Target, a group-specific protein from Bacillus: MKKVLGAVMSFIFIFMFMGENDAFAKETSENFSFSLEQGESYKWMPGMNDLYLFDHPVNDVTIGAMQYTRDGIEAKVMYELVPLSPLGKSSTKTLTGTYTKQQGKLYFYNIQRGIYVIKVTNLSNGPVSGNFYAFY

Starting design, a 65-residue minibinder: DEARRRYISVSRDVLPPYGDGTPKARAAARYLRQMERADSPRTFLRAAYRFLELLEQLKADHDRQ

In silico complex, binder last:
Amino acid sequence: MKKVLGAVMSFIFIFMFMGENDAFAKETSENFSFSLEQGESYKWMPGMNDLYLFDHPVNDVTIGAMQYTRDGIEAKVMYELVPLSPLGKSSTKTLTGTYTKQQGKLYFYNIQRGIYVIKVTNLSNGPVSGNFYAFY
Amino acid sequence: DEARRRYISVSRDVLPPYGDGTPKARAAARYLRQMERADSPRTFLRAAYRFLELLEQLKADHDRQ
């Protein structure tokens, strides 16, 4: 097991040195790729998750996702914004359908300030693969 | 430096609800203080990594209750 440290430090480091002269509050995450069996969620592992800082009192967050299956199975994937605060509530949205040429978009409004993980759950009737960006 | 201040500010909001009754919560508070006192990007990132790792553990423990 190597290098969990490197990935987390890279995200924090990039974030720290970006975005100073711009009044625009939106940021774009690194791409997150997933491959999940039926019913599987991305596993939450301390020190290995991509972390998302939503630093305004109220945030609008967009997930742009690609997702697909095999054998004609309809892709159905749940995306959850999970706050690291014990007082916060998760927000979920489900994207249904195959997205390989164009992103599917999921719009989350009124997301409270905090540090979040994005959890992905495969609700399809078979394996799903995909990736997403978060815009926030 | 603006990004550093934003991260510290948000972290100060997220940590206190865990209280100070467990070793993880106390350790996270110590690393947050190290983030606040850091005098270089490298020192800041080292402290932030430890803080965030503990925060994820605190959340996982909380959700298992």

The binder meets the target with its first and third helices. Helix 1 lies across a nonpolar patch formed by the target's Leu53, Gly114 and Ile115, with salt bridges to Glu27, Asp55 and Arg113 alongside. Both helices reach the target loop from Leu84 to Leu87, and helix 3 also touches the target's Pro46 and Leu51. Every structure and binding effect described here is computed, not measured. Each mutant is built on the best design so far, the incumbent, and compared with it.

## Alanine at 14

What does Val14Ala do in binder helix 1? It comes out far behind in the prediction and is dropped. Val14 rests against the target's Ser85, Gly114 and Ile115, whereas the mutant cannot be placed on the target with confidence. Valine's branched side chain probably fills a space that a lone methyl group leaves open.

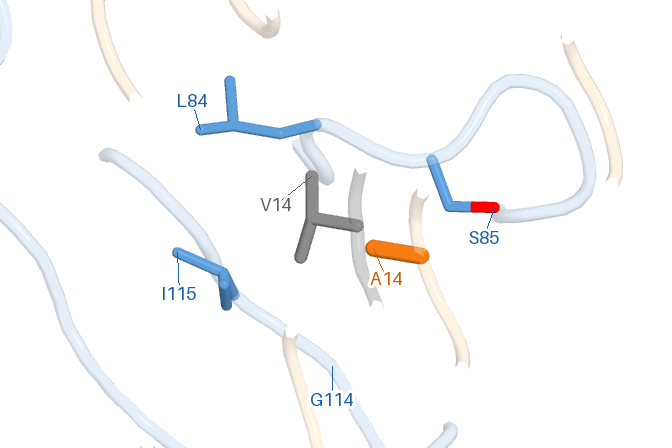
Val14Ala near the target's Leu84, Ser85, Gly114 and Ile115, with the old side chain gray, the new one orange and target residues blue. Each close-up shows one of several predicted models, with close polar atoms joined by dashes; only those that persist from model to model count as bonds in the text.

## Alanine at 55

How does Leu55Ala fare in helix 3? Predicted affinity is much lower, so leucine stays. Leu55 lies against the target's Leu84, which alanine only grazes. The binder also shifts, and its Val14 loses contact with the target's Ser85. This pairing of leucines seems to help seat both helices.

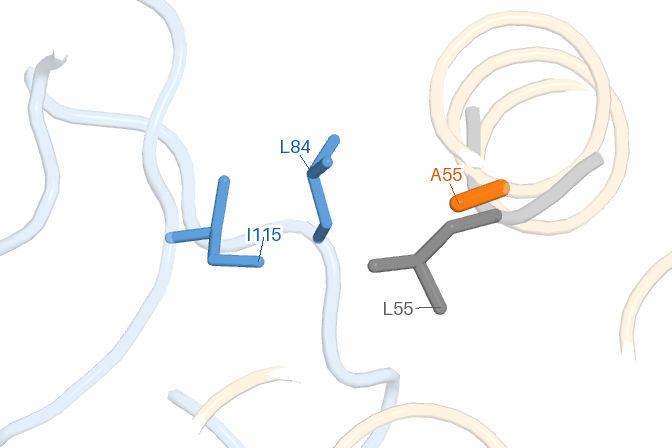
Leu55Ala with the target's Leu84 and Ile115.

## Positions 7, 13, 49 and 53

What happens when Tyr7Leu, Asp13Glu, Tyr49Arg and Glu53Asp are made together? The mutant comes out ahead in the prediction and becomes the incumbent, carrying all four forward.

Leu7 keeps tyrosine's contact with the target's Leu53, and Glu13 keeps the salt bridge to the target's Arg113. Binder position 49 moves from the target's Val8 to Met9, while position 53 has no lasting contact before or after. Leucine may fit the nonpolar patch better, or glutamate may reach its partner more easily, but no single mutation can be credited.

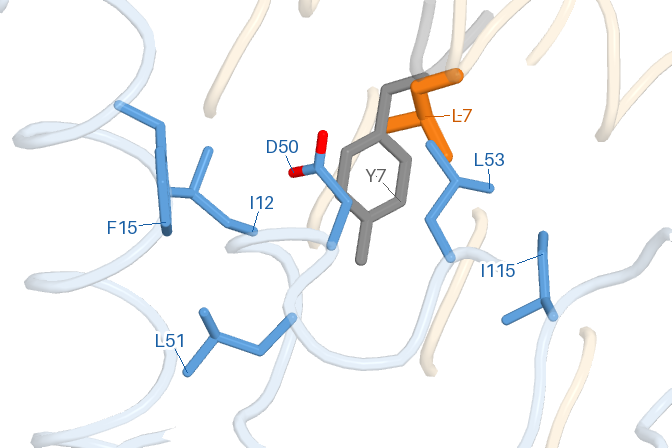
Tyr7Leu among the target's Ile12, Phe15, Asp50, Leu51, Leu53 and Ile115.

## Aspartate at 52

Where does Leu52Asp leave the design? It is predicted to impair binding and is discarded. The binder's Leu52, in helix 3, touches the target's Ile115, while aspartate touches Leu51 instead. A carboxylate is costly to shield from water, and these hydrocarbon neighbors probably offer little in return.

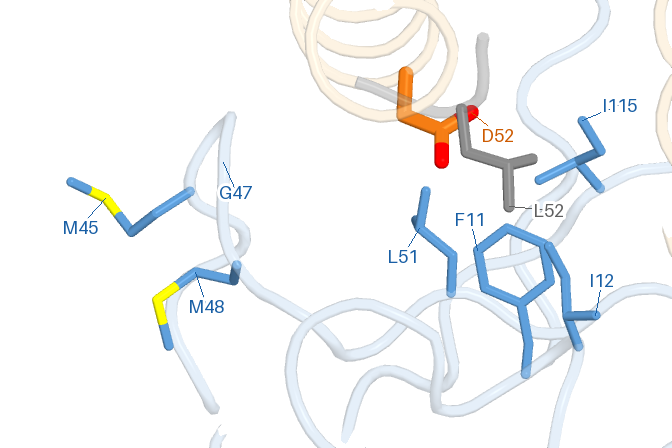
Leu52Asp with nearby target residues, including Met48, Leu51 and Ile115.

## Positions 2, 13, 14 and 44

What is the joint effect of Glu2Gly, Glu13Ala, Val14Met and Phe44Lys? The mutant is far inferior by the score and is set aside.

No reliable bound arrangement emerges. In the incumbent, Glu13 pairs with the target's Arg113, Val14 touches Ser85, Phe44 touches Met16, and Glu2 has no regular partner. Removing the salt bridge or crowding position 14 could be responsible, and glycine can loosen a helix, but the effects cannot be separated.

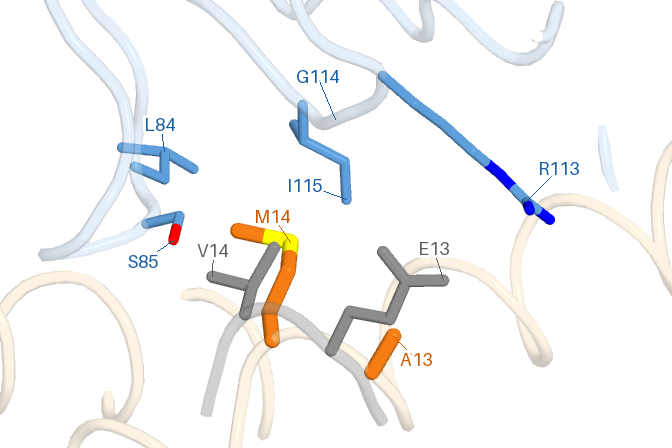
Val14Met and Glu13Ala beside the target's Leu84, Ser85, Arg113, Gly114 and Ile115.

## Tyrosine at 52

How does the binder respond to Leu52Tyr? Predicted affinity is lower, and Leu52 remains. Tyrosine keeps the contact with the target's Ile115 and adds Leu51, but in helix 1 the binder's Val10 loses touch with the target's Asp55. Taken with the aspartate result, this suggests that the spot suits a medium-sized, wholly nonpolar side chain.

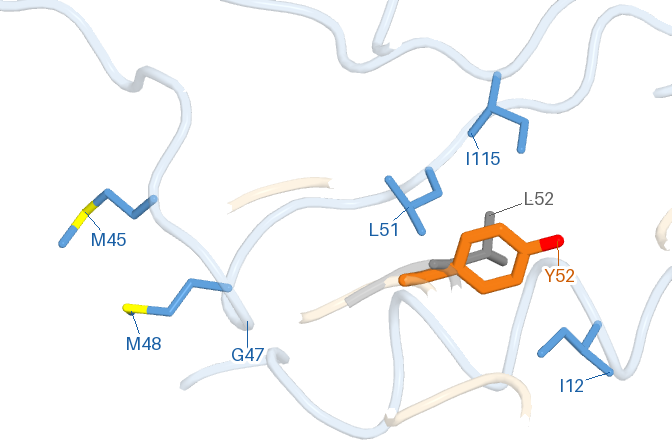
Leu52Tyr with nearby target residues, including Met48, Leu51 and Ile115.

## Isoleucine at 2

What comes of Glu2Ile, at the start of helix 1? It is predicted to improve binding and joins the incumbent. Neither side chain keeps a consistent contact with the target, so the contacts do not explain the gain. Removing a negative charge near an acidic part of the target is one untested possibility.

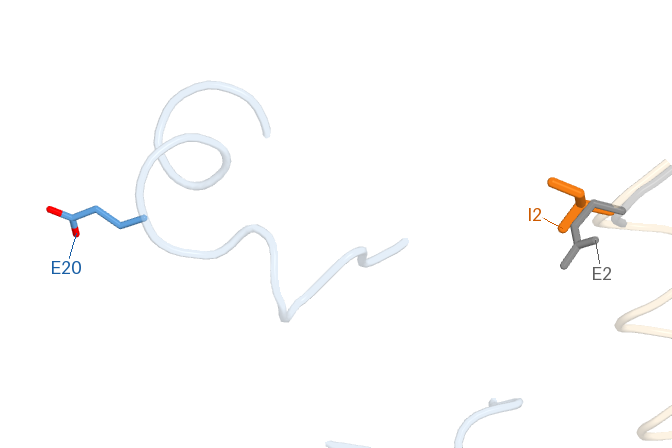
Glu2Ile and the target's Glu20.

## Alanine at 59

What follows from Lys59Ala in helix 3? The mutant comes out behind in the prediction and is not kept. Lys59 lies along the target's Leu84 and donates a hydrogen bond to the backbone of Pro83. Alanine retains Leu84, and both it and the binder's Ala60 now touch the target's Trp44. Those additions apparently do not make up for the missing hydrogen bond.

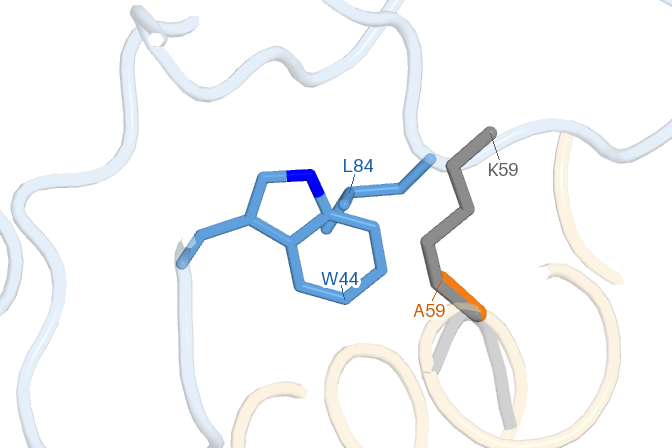
Lys59Ala with the target's Trp44 and Leu84, the old binder overlaid on the new pose.

## Valine at 44

How does Phe44Val compare? The prediction is essentially level, so the incumbent keeps Phe44. In this design, binder position 44 of helix 3 has no persistent target contact with either side chain. That probably explains why replacing the ring with a smaller nonpolar group matters so little.

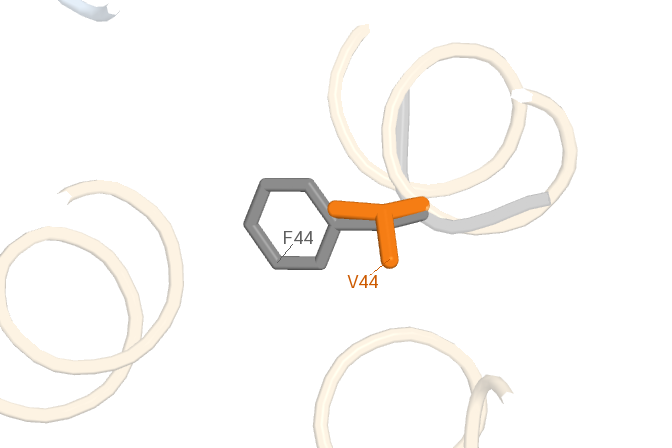
Phe44Val, the old binder overlaid on the new pose, with no target residue near enough to draw.

## Arginine at 13

What does Glu13Arg do? It is predicted to impair binding, and glutamate is retained. Glu13 forms a salt bridge with the target's Arg113, whereas arginine still touches that residue but brings two positive charges together. The binder shifts, and its Ser9 loses a hydrogen bond to the same Arg113. Repulsion in place of attraction is the likely cause of both the movement and the decline.

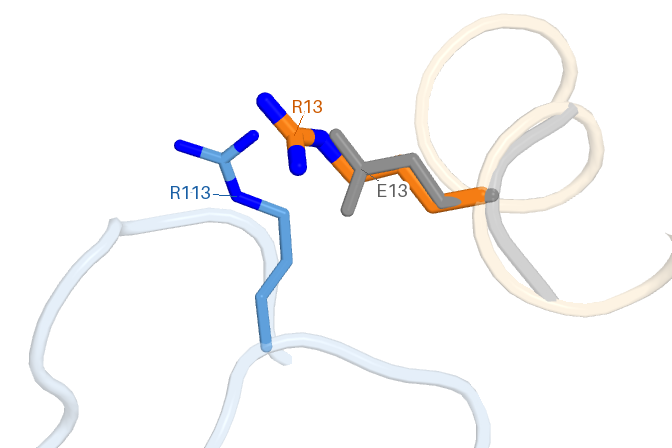
Glu13Arg beside the target's Arg113.

## Histidine at 59

And what of Lys59His? Predicted affinity falls a long way, so Lys59 stays. Like alanine, histidine touches the target's Trp44 and Leu84 but lacks the hydrogen bond to the Pro83 backbone. A new hydrogen bond from the binder's Arg6 to the backbone of the target's Ala23 does not rescue it.

Both replacements suggest that lysine's long reach and terminal amine matter here. The contacts leave it unclear why histidine costs more than alanine.

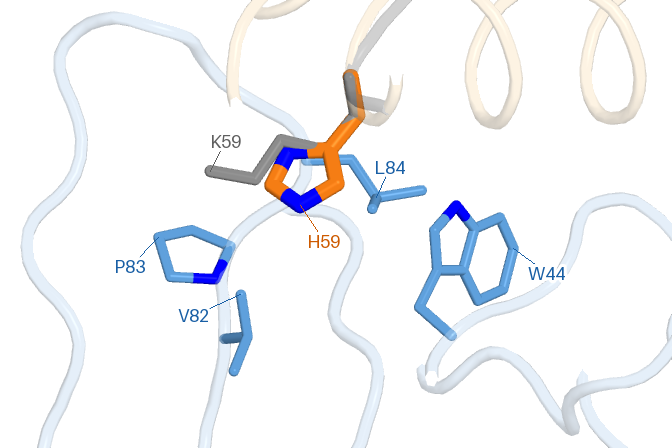
Lys59His with the target's Trp44, Val82, Pro83 and Leu84, the old binder overlaid on the new pose.

## Positions 11, 13, 52 and 56

How do Ser11Asn, Glu13Ala, Leu52Val and Glu56Gln perform as a set? They come out far behind in the prediction, and none is adopted.

The model finds no convincing placement for this mutant. In the incumbent, Ser11 only brushes the target's Ile115, and Glu56 skims Met45, Leu84 and Val117. The firmer contacts are Glu13's salt bridge to Arg113 and Leu52's packing against Leu51 and Ile115. Disturbing those is a plausible cause, though Glu13Ala and Leu52Val are never tested alone.

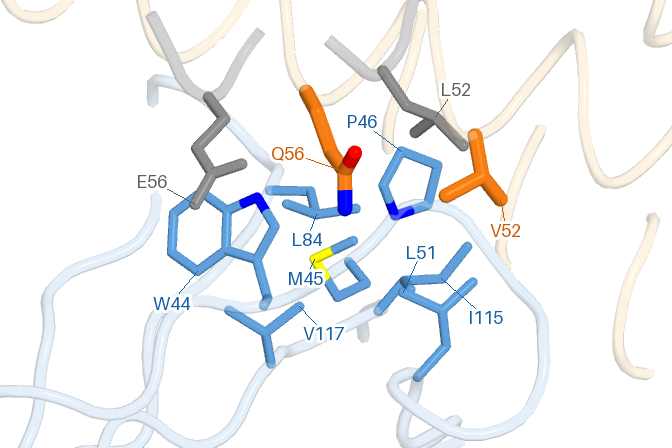
Glu56Gln and Leu52Val near target residues including Met45, Leu51, Leu84, Ile115 and Val117.

## Lysine at 7

What is the result of Leu7Lys in helix 1? It is predicted to impair binding severely and is rejected. Leu7 sits against the target's Leu53, and with lysine the complex has no dependable structure. Tyrosine and leucine both make this contact, so the likely problem is a charged group on a surface that prefers nonpolar partners.

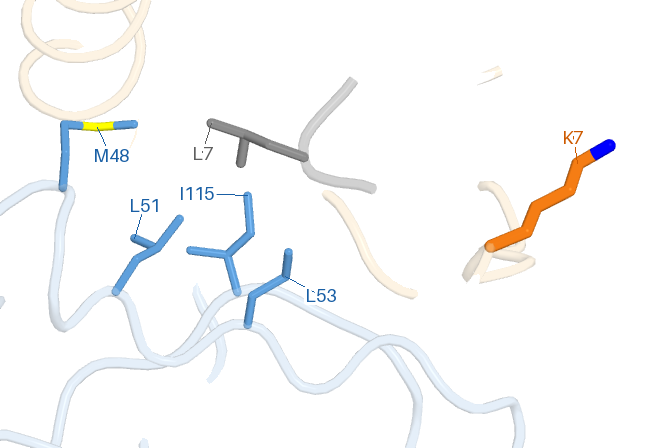
Leu7Lys with the target's Met48, Leu51, Leu53 and Ile115, the mutant overlaid on the earlier design's pose.

## Phenylalanine at 10

How does Val10Phe work out? Predicted affinity is lower, leaving Val10 in place. Valine nestles among the target's Leu53, Asp55, Arg113, Gly114 and Ile115. Phenylalanine touches all of these and Phe54 too, but the binder moves.

The binder's Leu7 trades the target's Leu53 for Met48, Val14 gains Ile115, and Lys59 gains packing against Pro83. Meanwhile Arg6 stops packing against Asp55, and Ser9 loses its hydrogen bond to Arg113. The ring seems too bulky to fit without unsettling its neighbors.

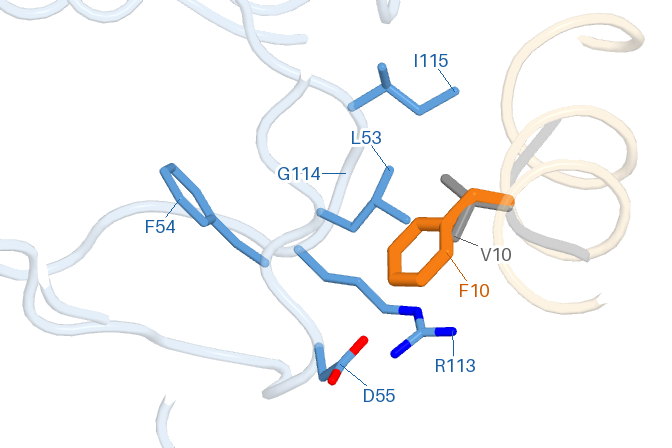
Val10Phe with the target's Leu53, Phe54, Asp55, Arg113, Gly114 and Ile115, the old binder overlaid on the new pose.

## Lysine at 56

What does Glu56Lys bring to helix 3? The mutant is superior by the score and becomes the incumbent. Glu56 has only glancing contact with the target's Met45, Leu84 and Val117. Lysine lies against Trp44, Leu51 and Leu84, hydrogen-bonds to the backbones of Met45 and Gly47, and forms a salt bridge with Asp50.

Elsewhere, the binder's Ala3 gains contact with the target's Met18, and Leu52 with Met48. Lysine appears to suit both parts of this site: its carbon chain covers nonpolar residues, while its amine meets oxygen atoms that would repel glutamate.

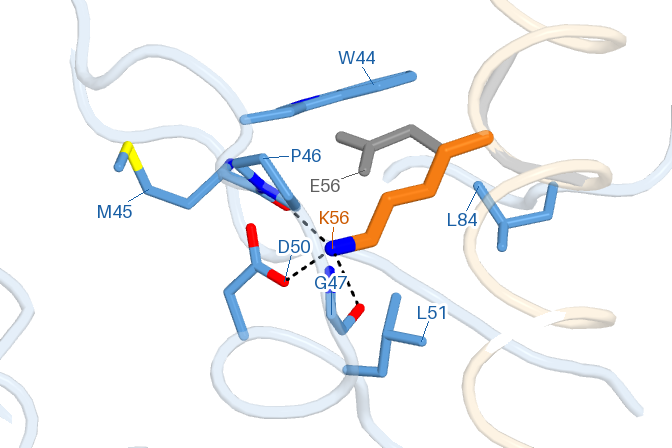
Glu56Lys with the target's Trp44 to Gly47, Asp50, Leu51 and Leu84, the old binder overlaid on the new pose.

## Positions 13, 17, 55 and 59

What happens with Glu13Ile, Pro17Leu, Leu55Asp and Lys59Gln combined? Predicted affinity is far lower, and the incumbent stands.

The mutant has no trustworthy docked position, and all four replaced residues had target partners. Glu13 pairs with Arg113, Pro17 rests on Pro86 and Leu87, and Leu55 meets Leu84. Lys59 touches Trp44 and Leu84 and hydrogen-bonds to the Pro83 backbone. Earlier single mutants show that positions 13, 55 and 59 are sensitive, but the loss here cannot be apportioned.

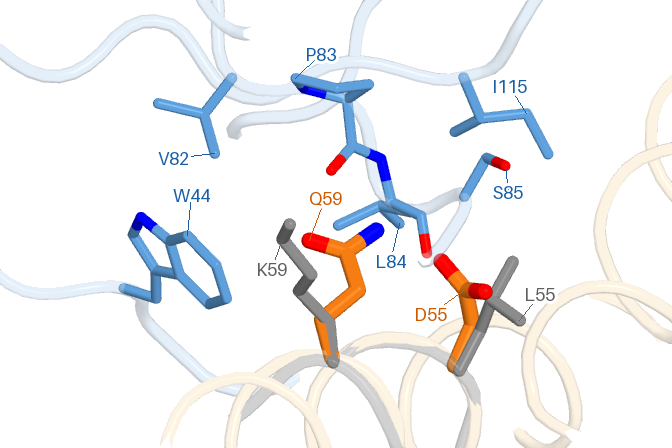
Lys59Gln and Leu55Asp near the target's Trp44, Val82 to Ser85 and Ile115, the mutant overlaid on the earlier design's pose.

## The resulting design

The best design overall carries Glu2Ile, Tyr7Leu, Asp13Glu, Tyr49Arg, Glu53Asp and Glu56Lys. It comes out far ahead of the start in the prediction, with a confidently modelled interface.

Final sequence: DIARRRLISVSREVLPPYGDGTPKARAAARYLRQMERADSPRTFLRAARRFLDLLKQLKADHDRQ

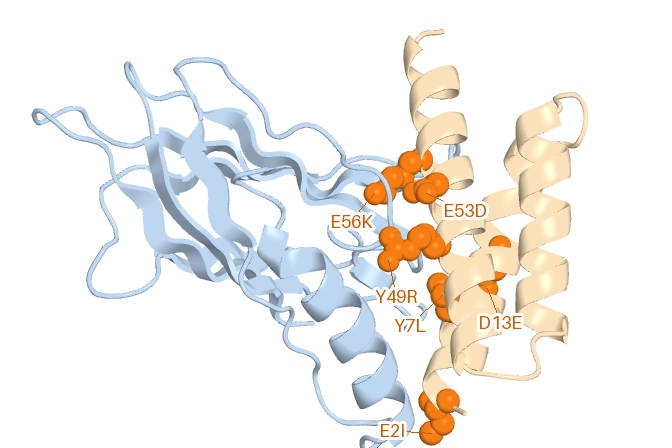
The whole final complex, with the target pale blue, the binder pale orange and side chains that differ from the start as orange spheres.

## What the target wants

The predictions favor closely fitting nonpolar side chains at the center of the interface. In binder helix 1, these are Leu7 against the target's Phe15 and Leu53, Val10 over Leu53, Gly114 and Ile115, and Val14 against Leu84 and Ser85. In helix 3, they are Leu52 against Met48, Leu51 and Ile115, and Leu55 against Leu84.

Around that center, the predictions favor an acidic residue at binder position 13 for the target's Arg113, lysine at 56 for Asp50 and the neighboring backbone, and lysine at 59 for the Pro83 backbone. Isoleucine is preferred to glutamate at 2 for unclear reasons, and position 44 accepts valine as readily as phenylalanine. The binder's Arg6, Ser9, Tyr18 and His62 also contact the target but are never varied.

The predictions argue against trimming binder positions 14 or 55 to alanine, putting lysine at 7 or aspartate at 52, making 13 positive, or shortening 59. They also disfavor aromatic rings at 10 and 52, where touching more of the target comes at the expense of contacts elsewhere.